Student: The target is a bacterial BolA family transcriptional regulator: MTFGEIRERIERELGEGTKAHIEGMPGVTADHVQGLIVSPQFEGKTMIACHRMVMQLFNTEIASNELHAFTFKTFTPEQYEQQFQQISVPGKG

The starting nanobody, numbered sequentially, is: DVQLQASGGGSVQAGGSLRLSCVASQNIAGAFSVGWYRQVPGSQRERVALIILSQIKYAGSVEGRFTISRDNAKNSIYLQMNNLKPEDSAVYYCRADLDRDYWGQGTQVTVSS

Folding the sequences together gives this model.
């Protein structure tokens, strides 16, 4: 699958207000996919449930190994805004 | 663990420019987001500029004046700050979101009128 095909399926299947950002993962092969998905459909759901909602759209491609390395983060629109405005105390590593 | 080292701060007159650098001790190319935050004493740390995958977002107060960039080969994140104003004075922290949040120790920017 192309990155565009992955994005379009997610945005179509999760409905209005959904935005998906799909790219290659830097430093690995081109078939490793990285994503960030914002959708109102994630409201009230656990992180695991949101991941399943996305992964189930690709059951055929996962089974055929056409899509085998897809990592992503899911957000409601509110969570996405909060992630950008989240304030933390400086950490020391 | 990943360590982030911020540098490039200093004192500058209003209207001047500074370039901040943040060097990671390990590969950060796979980070979901990298960016710069700033904090003045007594206030919460605020977002300045982020790269989220390939999207770039700026705080409204710095848009058009600041430019964030990254160099994955050097494990580095940069912030070019132009037309600096006294209200830009703060400690600037870089951040990388990998398996968890990693923060730099900060670099002070002081802008005099």
């Amino acid at each position: 699958m192309t990155f565009g095909e992955i994005r379009e399926r997610i945005e179509r299947e999760l409905g209005e207000g959904t935005k998906a950002h799909i790219e290659g993962m830097p430093g690995v092969t081109a078939d490793h996919v990285q994503g960030l998905i914002v959708s109102p459909q994630f409201e009230g759901k656990t992180m695991i449930a949101c991941h399943r909602m996305v992964m189930q759209l690709f059951n055929t491609e996962i089974a055929s190994n056409e899509l085998h390395a897809f990592t992503f983060k899911t957000f409601t629109p509110e969570q996405y805004e909060q992630q950008f405005q989240q304030i933390s105390v400086p950490g020391k590593g | 663990d990943v360590q982030l080292q911020a540098s490039g701060g200093g004192s500058v007159q209003a209207g001047g420019s500074l370039r901040l650098s943040c060097v990671a001790s390990q590969n950060i190319a796979g980070a979901f987001s990298v960016g710069w935050y700033r904090q003045v004493p007594g206030s919460q740390r605020e977002r300045v500029a982020l790269i989220i995958l390939s999207q770039i977002k700026y705080a409204g107060s710095v848009e058009g004046r600041f430019t964030i960039s990254r160099d994955n080969a050097k494990n580095s994140i940069y912030l070019q700050m132009n037309n600096l104003k006294p209200e830009d004075s703060a400690v600037y922290y870089c951040r990388a979101d990998l398996d968890r949040d990693y923060w730099g120790q900060g670099t002070q920017v002081t802008v005099s009128s």

Tutor: All structures and binding outcomes here are computed predictions, not measurements.

Student: The binder's Phe32, in CDR1, rests against target Gln34, Phe72 and Lys73, and its Ser54, in CDR2, hydrogen-bonds to target Glu23. Would F32E+S54K be expected to bind less well than the starting design?

Tutor: Yes, much weaker binding is predicted, with no reliable pose. Losing either the ring's packing or the serine's hydrogen bonding could be responsible.

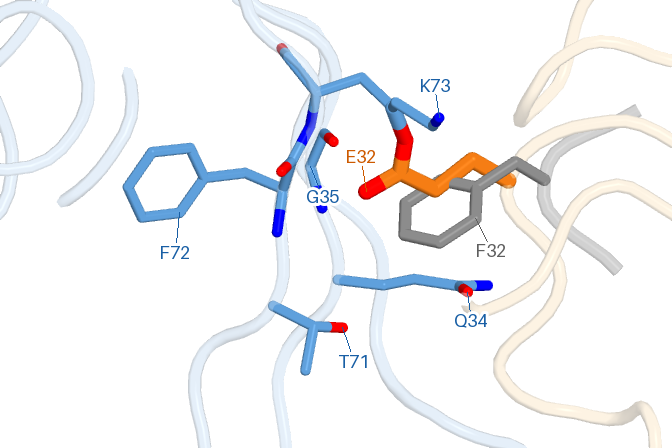
F32E near Gln34, Phe72 and Lys73, with the old side chain gray, the new orange and target residues blue. Only one of the repeated predictions is pictured each time, with dashes for its possible hydrogen bonds; the description keeps to bonds found in a majority of the models.

Student: Binder Leu53 lies against target His21, Gln34, Gly35 and Leu36, while Asp97, in CDR3, forms a salt bridge with target Lys73. Is L53G+D97S deleterious?

Tutor: Yes, severely, in the prediction. The mutant has no settled placement. Glycine probably leaves the leucine's space empty, though the salt bridge goes too.

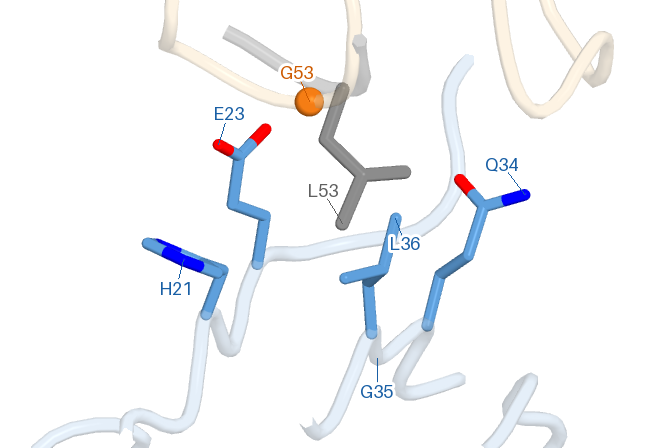
L53G, overlaid on the earlier pose, near His21, Gln34 and Leu36.

Student: Our Ile52 contacts the target's Phe84, and our Asp101 has no lasting partner. How's binding affected by I52E+D101T?

Tutor: Very negatively, as modelled, and the docking is uncertain. A carboxylate probably suits an aromatic face poorly, but the mutations aren't separated.

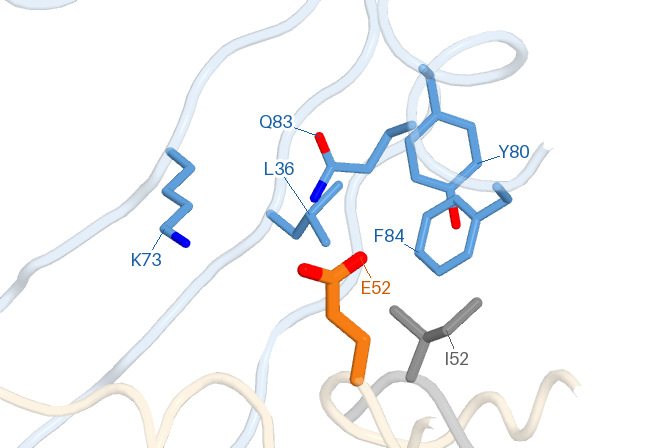
I52E near Tyr80, Gln83 and Phe84.

Student: Near Ile52 in CDR2, Gln55 packs against target His21 and hydrogen-bonds to it. What would you expect I52Y+Q55T to do?

Tutor: It is predicted to weaken binding. No dependable pose emerges. Tyrosine may be too bulky beside Phe84, or threonine may fit poorly by His21.

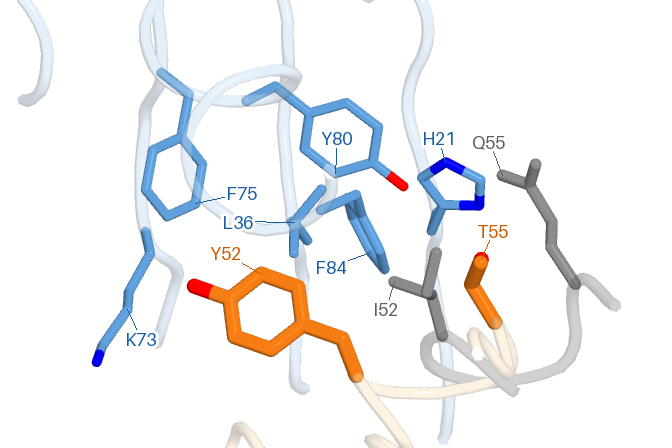
I52Y+Q55T near His21, Tyr80 and Phe84.

Student: Binder Ala31 only grazes target Gln34, which Leu53 also contacts. Is A31S+L53V predicted to be a stronger binder than the incumbent, still our starting design?

Tutor: No, it is predicted to be weaker, and its placement is unclear. Valine is hydrophobic but shorter, so it may not span the leucine's patch.

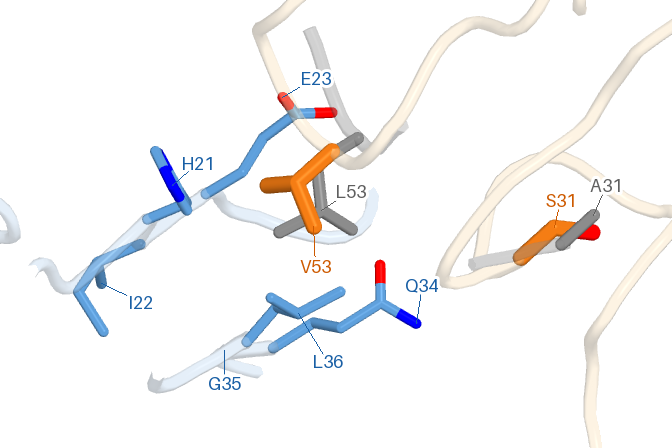
L53V and A31S near His21, Gln34 and Leu36.

Student: Does I52V+L53Y, which trims the side chain on Phe84 and enlarges the one between His21 and Leu36, weaken the interaction?

Tutor: Yes, greatly, by the prediction, leaving no trustworthy pose. Shape may matter here as well as hydrophobicity, though either mutation could be the cause.

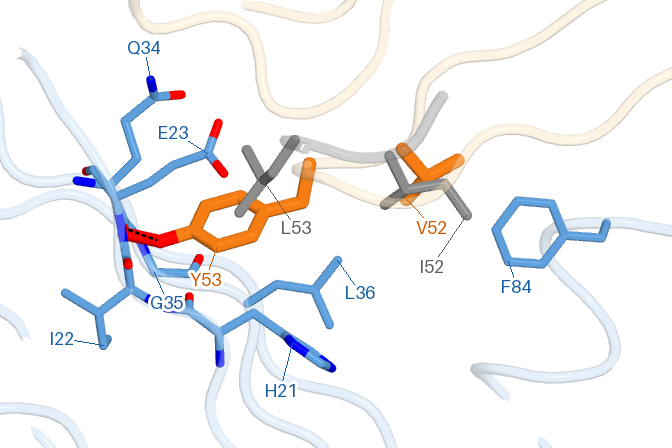
L53Y and I52V near His21, Gln34, Leu36 and Phe84.

Student: Would weaker binding be expected from A31Q+S54K, which changes the light contact with Gln34 and the hydrogen-bonding partner of Glu23?

Tutor: Yes, weaker binding is predicted, with the geometry unresolved. Lysine beside glutamate looks attractive, yet both mutants carrying it lose ground. Perhaps the spot needs serine's short hydroxyl more than an opposite charge.

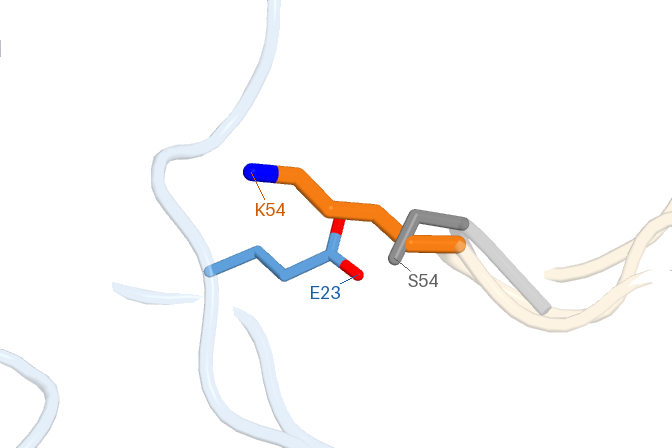
S54K, overlaid on the earlier pose, near Glu23.

Student: Gln55 bonds to His21, and the binder's Arg95, in CDR3, just brushes target Gln83. Is Q55R+R95K deleterious?

Tutor: No, it is predicted to be advantageous, and becomes the incumbent. Arg55 holds no persistent contact, Lys95 still only brushes Gln83, and framework Arg47 loses its packing against Phe84. These contacts don't explain the gain, but they suggest the His21 hydrogen bond is dispensable.

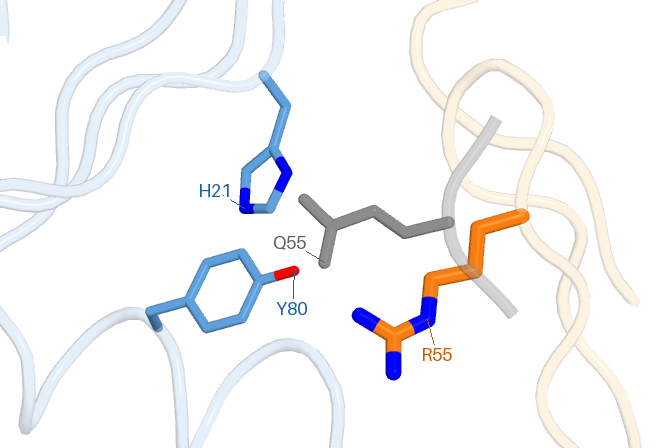
Q55R near His21 and Tyr80.

Student: In this incumbent, Leu53 meets target His21, Glu23, Gln34 and Leu36. How's binding affected by I52T+L53N, which also replaces the isoleucine by Phe84?

Tutor: Very negatively, in the model, which finds no convincing arrangement. Making both neighbors polar probably costs CDR2 its hydrophobic grip.

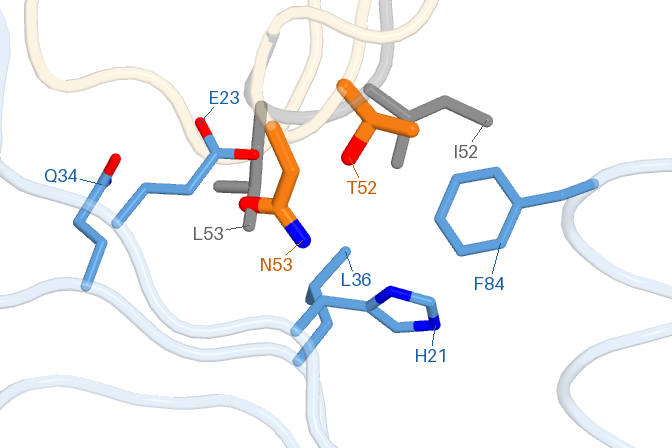
L53N and I52T, overlaid on the earlier pose, near His21, Leu36 and Phe84.

Student: Binder Leu98, in CDR3, makes only glancing contact with Lys73. What would you expect L98G to do, if anything?

Tutor: It is expected to weaken binding. Yet the Gly98 backbone hydrogen-bonds to Lys73, and binder Gly60 gains a backbone bond with target Ile87. Added hydrogen bonds don't guarantee improvement; glycine may make the loop too flexible.

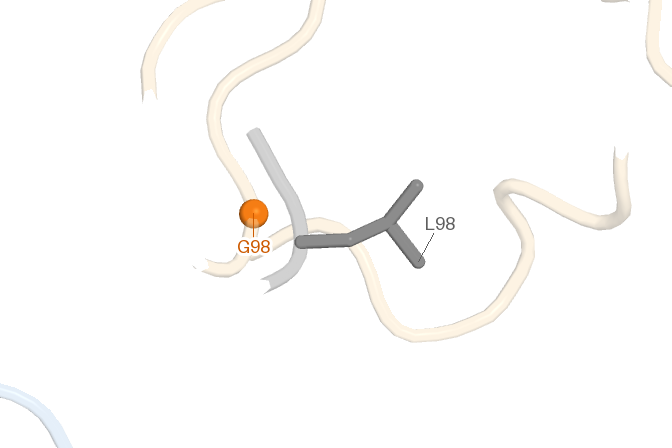
L98G, with no target residue close enough to be drawn.

Student: Phe32 now sits against target Gln34, Thr71, Phe72 and Lys73, and our Leu50, in CDR2, against Phe84. Is F32W+L50M predicted to be a stronger binder than the incumbent?

Tutor: No, far weaker, as modelled, and without a credible pose. Both side chains stay hydrophobic, so I suspect fit: tryptophan may be too large, or methionine too flexible.

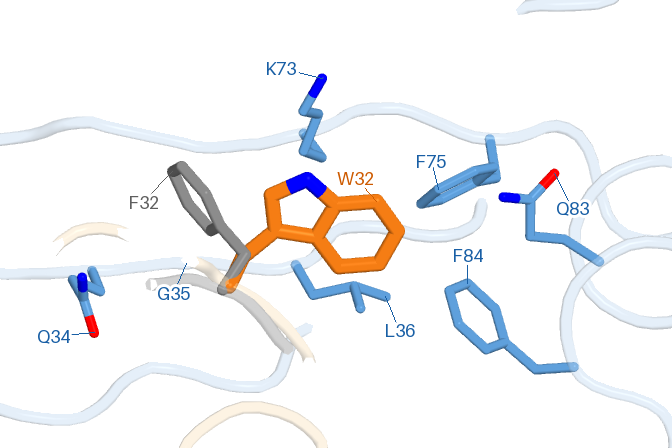
F32W near Gln34, Leu36, Lys73 and Phe75.

Student: Binder Ala29, in CDR1, packs against target Pro26, while Lys57, in CDR2, skims target Tyr80, Phe84, Gln85 and Ile87. Does A29S+K57D weaken the interaction?

Tutor: No, the modelled interaction tightens, and both mutations join the incumbent. Ser29 touches Pro26 only lightly, as Asp57 does Gln85. The pose shifts: binder Asp101 gains a hydrogen bond to Gln83, and Arg47 loses one to the backbone of target Gln82. The repositioning may be the benefit, but neither mutation can be credited alone.

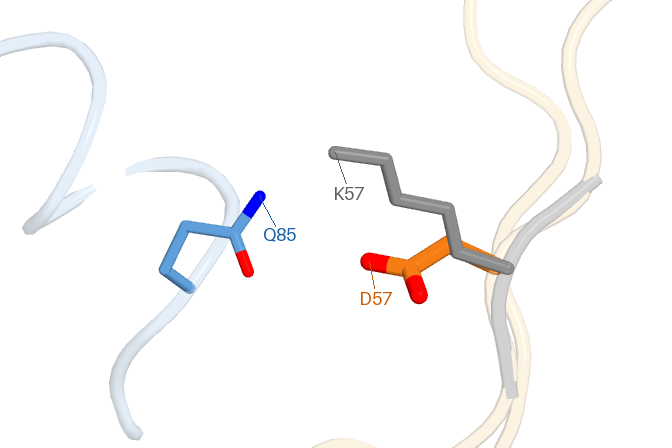
K57D near Gln85, with the old binder overlaid on the new pose.

Student: Asp97 still has its salt bridge to Lys73. Would D97F be expected to bind less well than the incumbent?

Tutor: No, better binding is predicted, so it is carried forward. Phe97 nestles against target Lys73, Phe75, Gln83 and Phe84. The salt bridge goes, as do hydrogen bonds from Arg55 to Tyr80 and from the Leu98 backbone to Lys73. Burying a ring among aromatic residues and lysine's nonpolar stem apparently outweighs them.

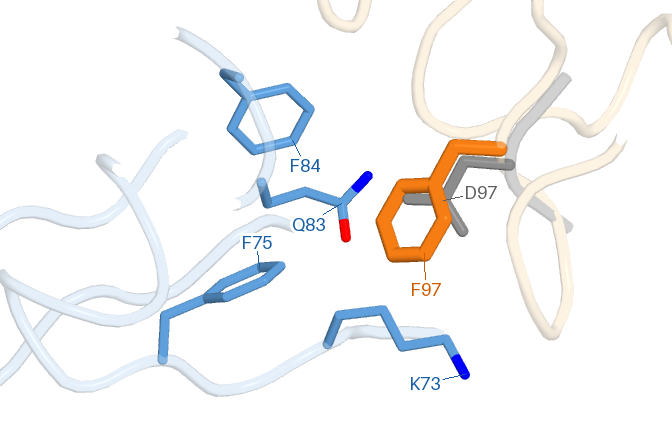
D97F near Lys73, Phe75, Gln83 and Phe84.

Student: Phe97 fills that site, and Phe32 now reaches Leu36 as well as its earlier partners. Is F32N+F97Y deleterious?

Tutor: Yes, strongly so in the prediction, with no well-defined pose. Asparagine probably cannot replace the ring's broad packing. Tyrosine's hydroxyl might also be unwelcome, but it isn't tested alone.

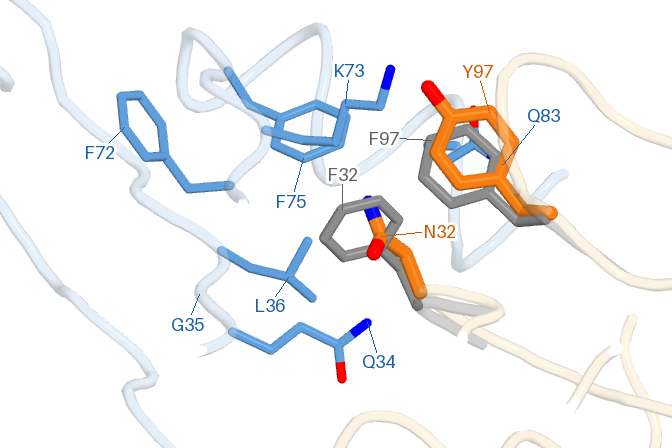
F32N+F97Y, overlaid on the earlier pose, near Gln34, Lys73 and Phe75.

Student: Leu50 remains on Phe84, and Leu53 on His21, Glu23, Gln34 and Leu36. How's binding affected by L50M+L53N?

Tutor: Very negatively, as computed, and the orientation is in doubt. Asparagine is near leucine's size but polar, which probably spoils the packing. Each mutation has also appeared in another losing pair, so the blame stays open.

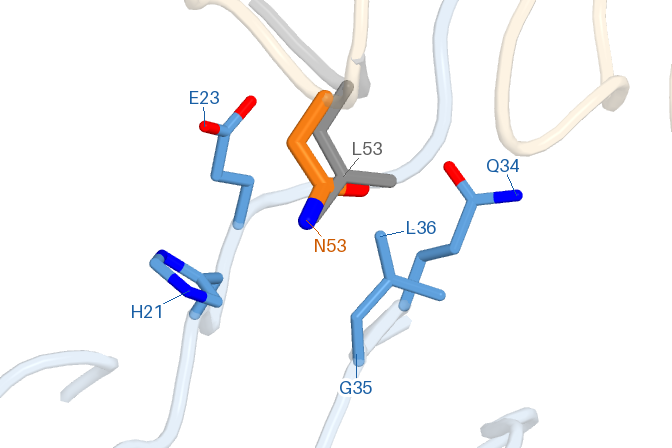
L53N, overlaid on the earlier pose, near His21, Glu23, Gln34 and Leu36.

Student: Phe97 packs against Lys73, Phe75, Gln83 and Phe84, while binder Asp99 only grazes Lys73. What would you expect from F97N+D99Q?

Tutor: Much weaker binding is predicted. Asn97 and the Leu98 backbone hydrogen-bond to Lys73, and Gln99 stays peripheral. The new bonds seem a poor exchange for the ring's packing, although losing the charge at 99 may contribute.

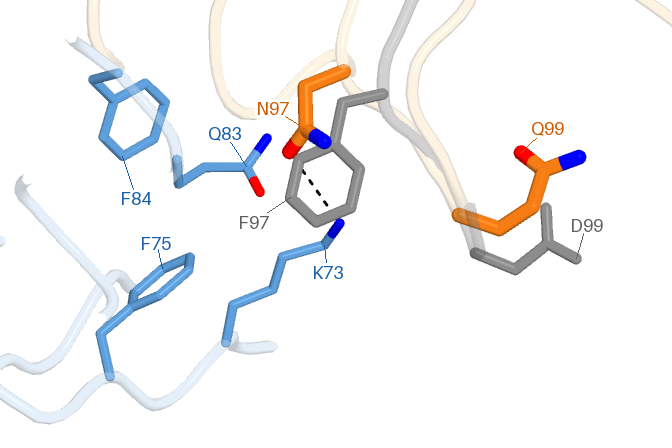
F97N+D99Q near Lys73, Phe75, Gln83 and Phe84.

Student: Which design comes out best overall?

Tutor: The one carrying A29S+Q55R+K57D+R95K+D97F, which has a confidently modelled interface and is predicted to bind far better than the start: DVQLQASGGGSVQAGGSLRLSCVASQNISGAFSVGWYRQVPGSQRERVALIILSRIDYAGSVEGRFTISRDNAKNSIYLQMNNLKPEDSAVYYCKAFLDRDYWGQGTQVTVSS

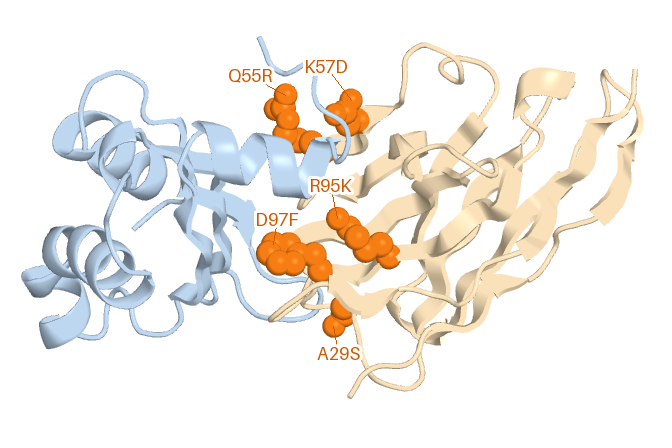
The final complex, target pale blue and binder pale orange, with side chains that differ from the start as orange spheres.

Student: So what does this target want from a binder?

Tutor: The predictions favor well-fitted hydrophobic side chains on its strands and neighboring helix. On the strands, binder Phe32 covers Gln34, Leu36 and Thr71 through Lys73, while Leu53 covers His21, Glu23, Gln34 and Leu36. Binder Ser33, Leu50 and Ile52 gather around the helix's Phe84. Phe97 links strand and helix, and is the only gain traced to a single mutation.

Polar contacts frame this core. The binder's Gly30 backbone bonds to target Gln34, Ser54 to Glu23, Asp101 to Gln83, and Lys95 to the Gln83 backbone. Positions 29, 55 and 57 appear to have more latitude.

The predictions disfavor glycine at 98, lysine at 54, a small polar residue at 97, and making 32, 50, 52 or 53 different in size, shape or polarity. Apart from glycine at 98, those warnings rest on paired mutations, so they are tentative for any one position. Above all, the predictions argue against giving up close packing just to gain a hydrogen bond or salt bridge.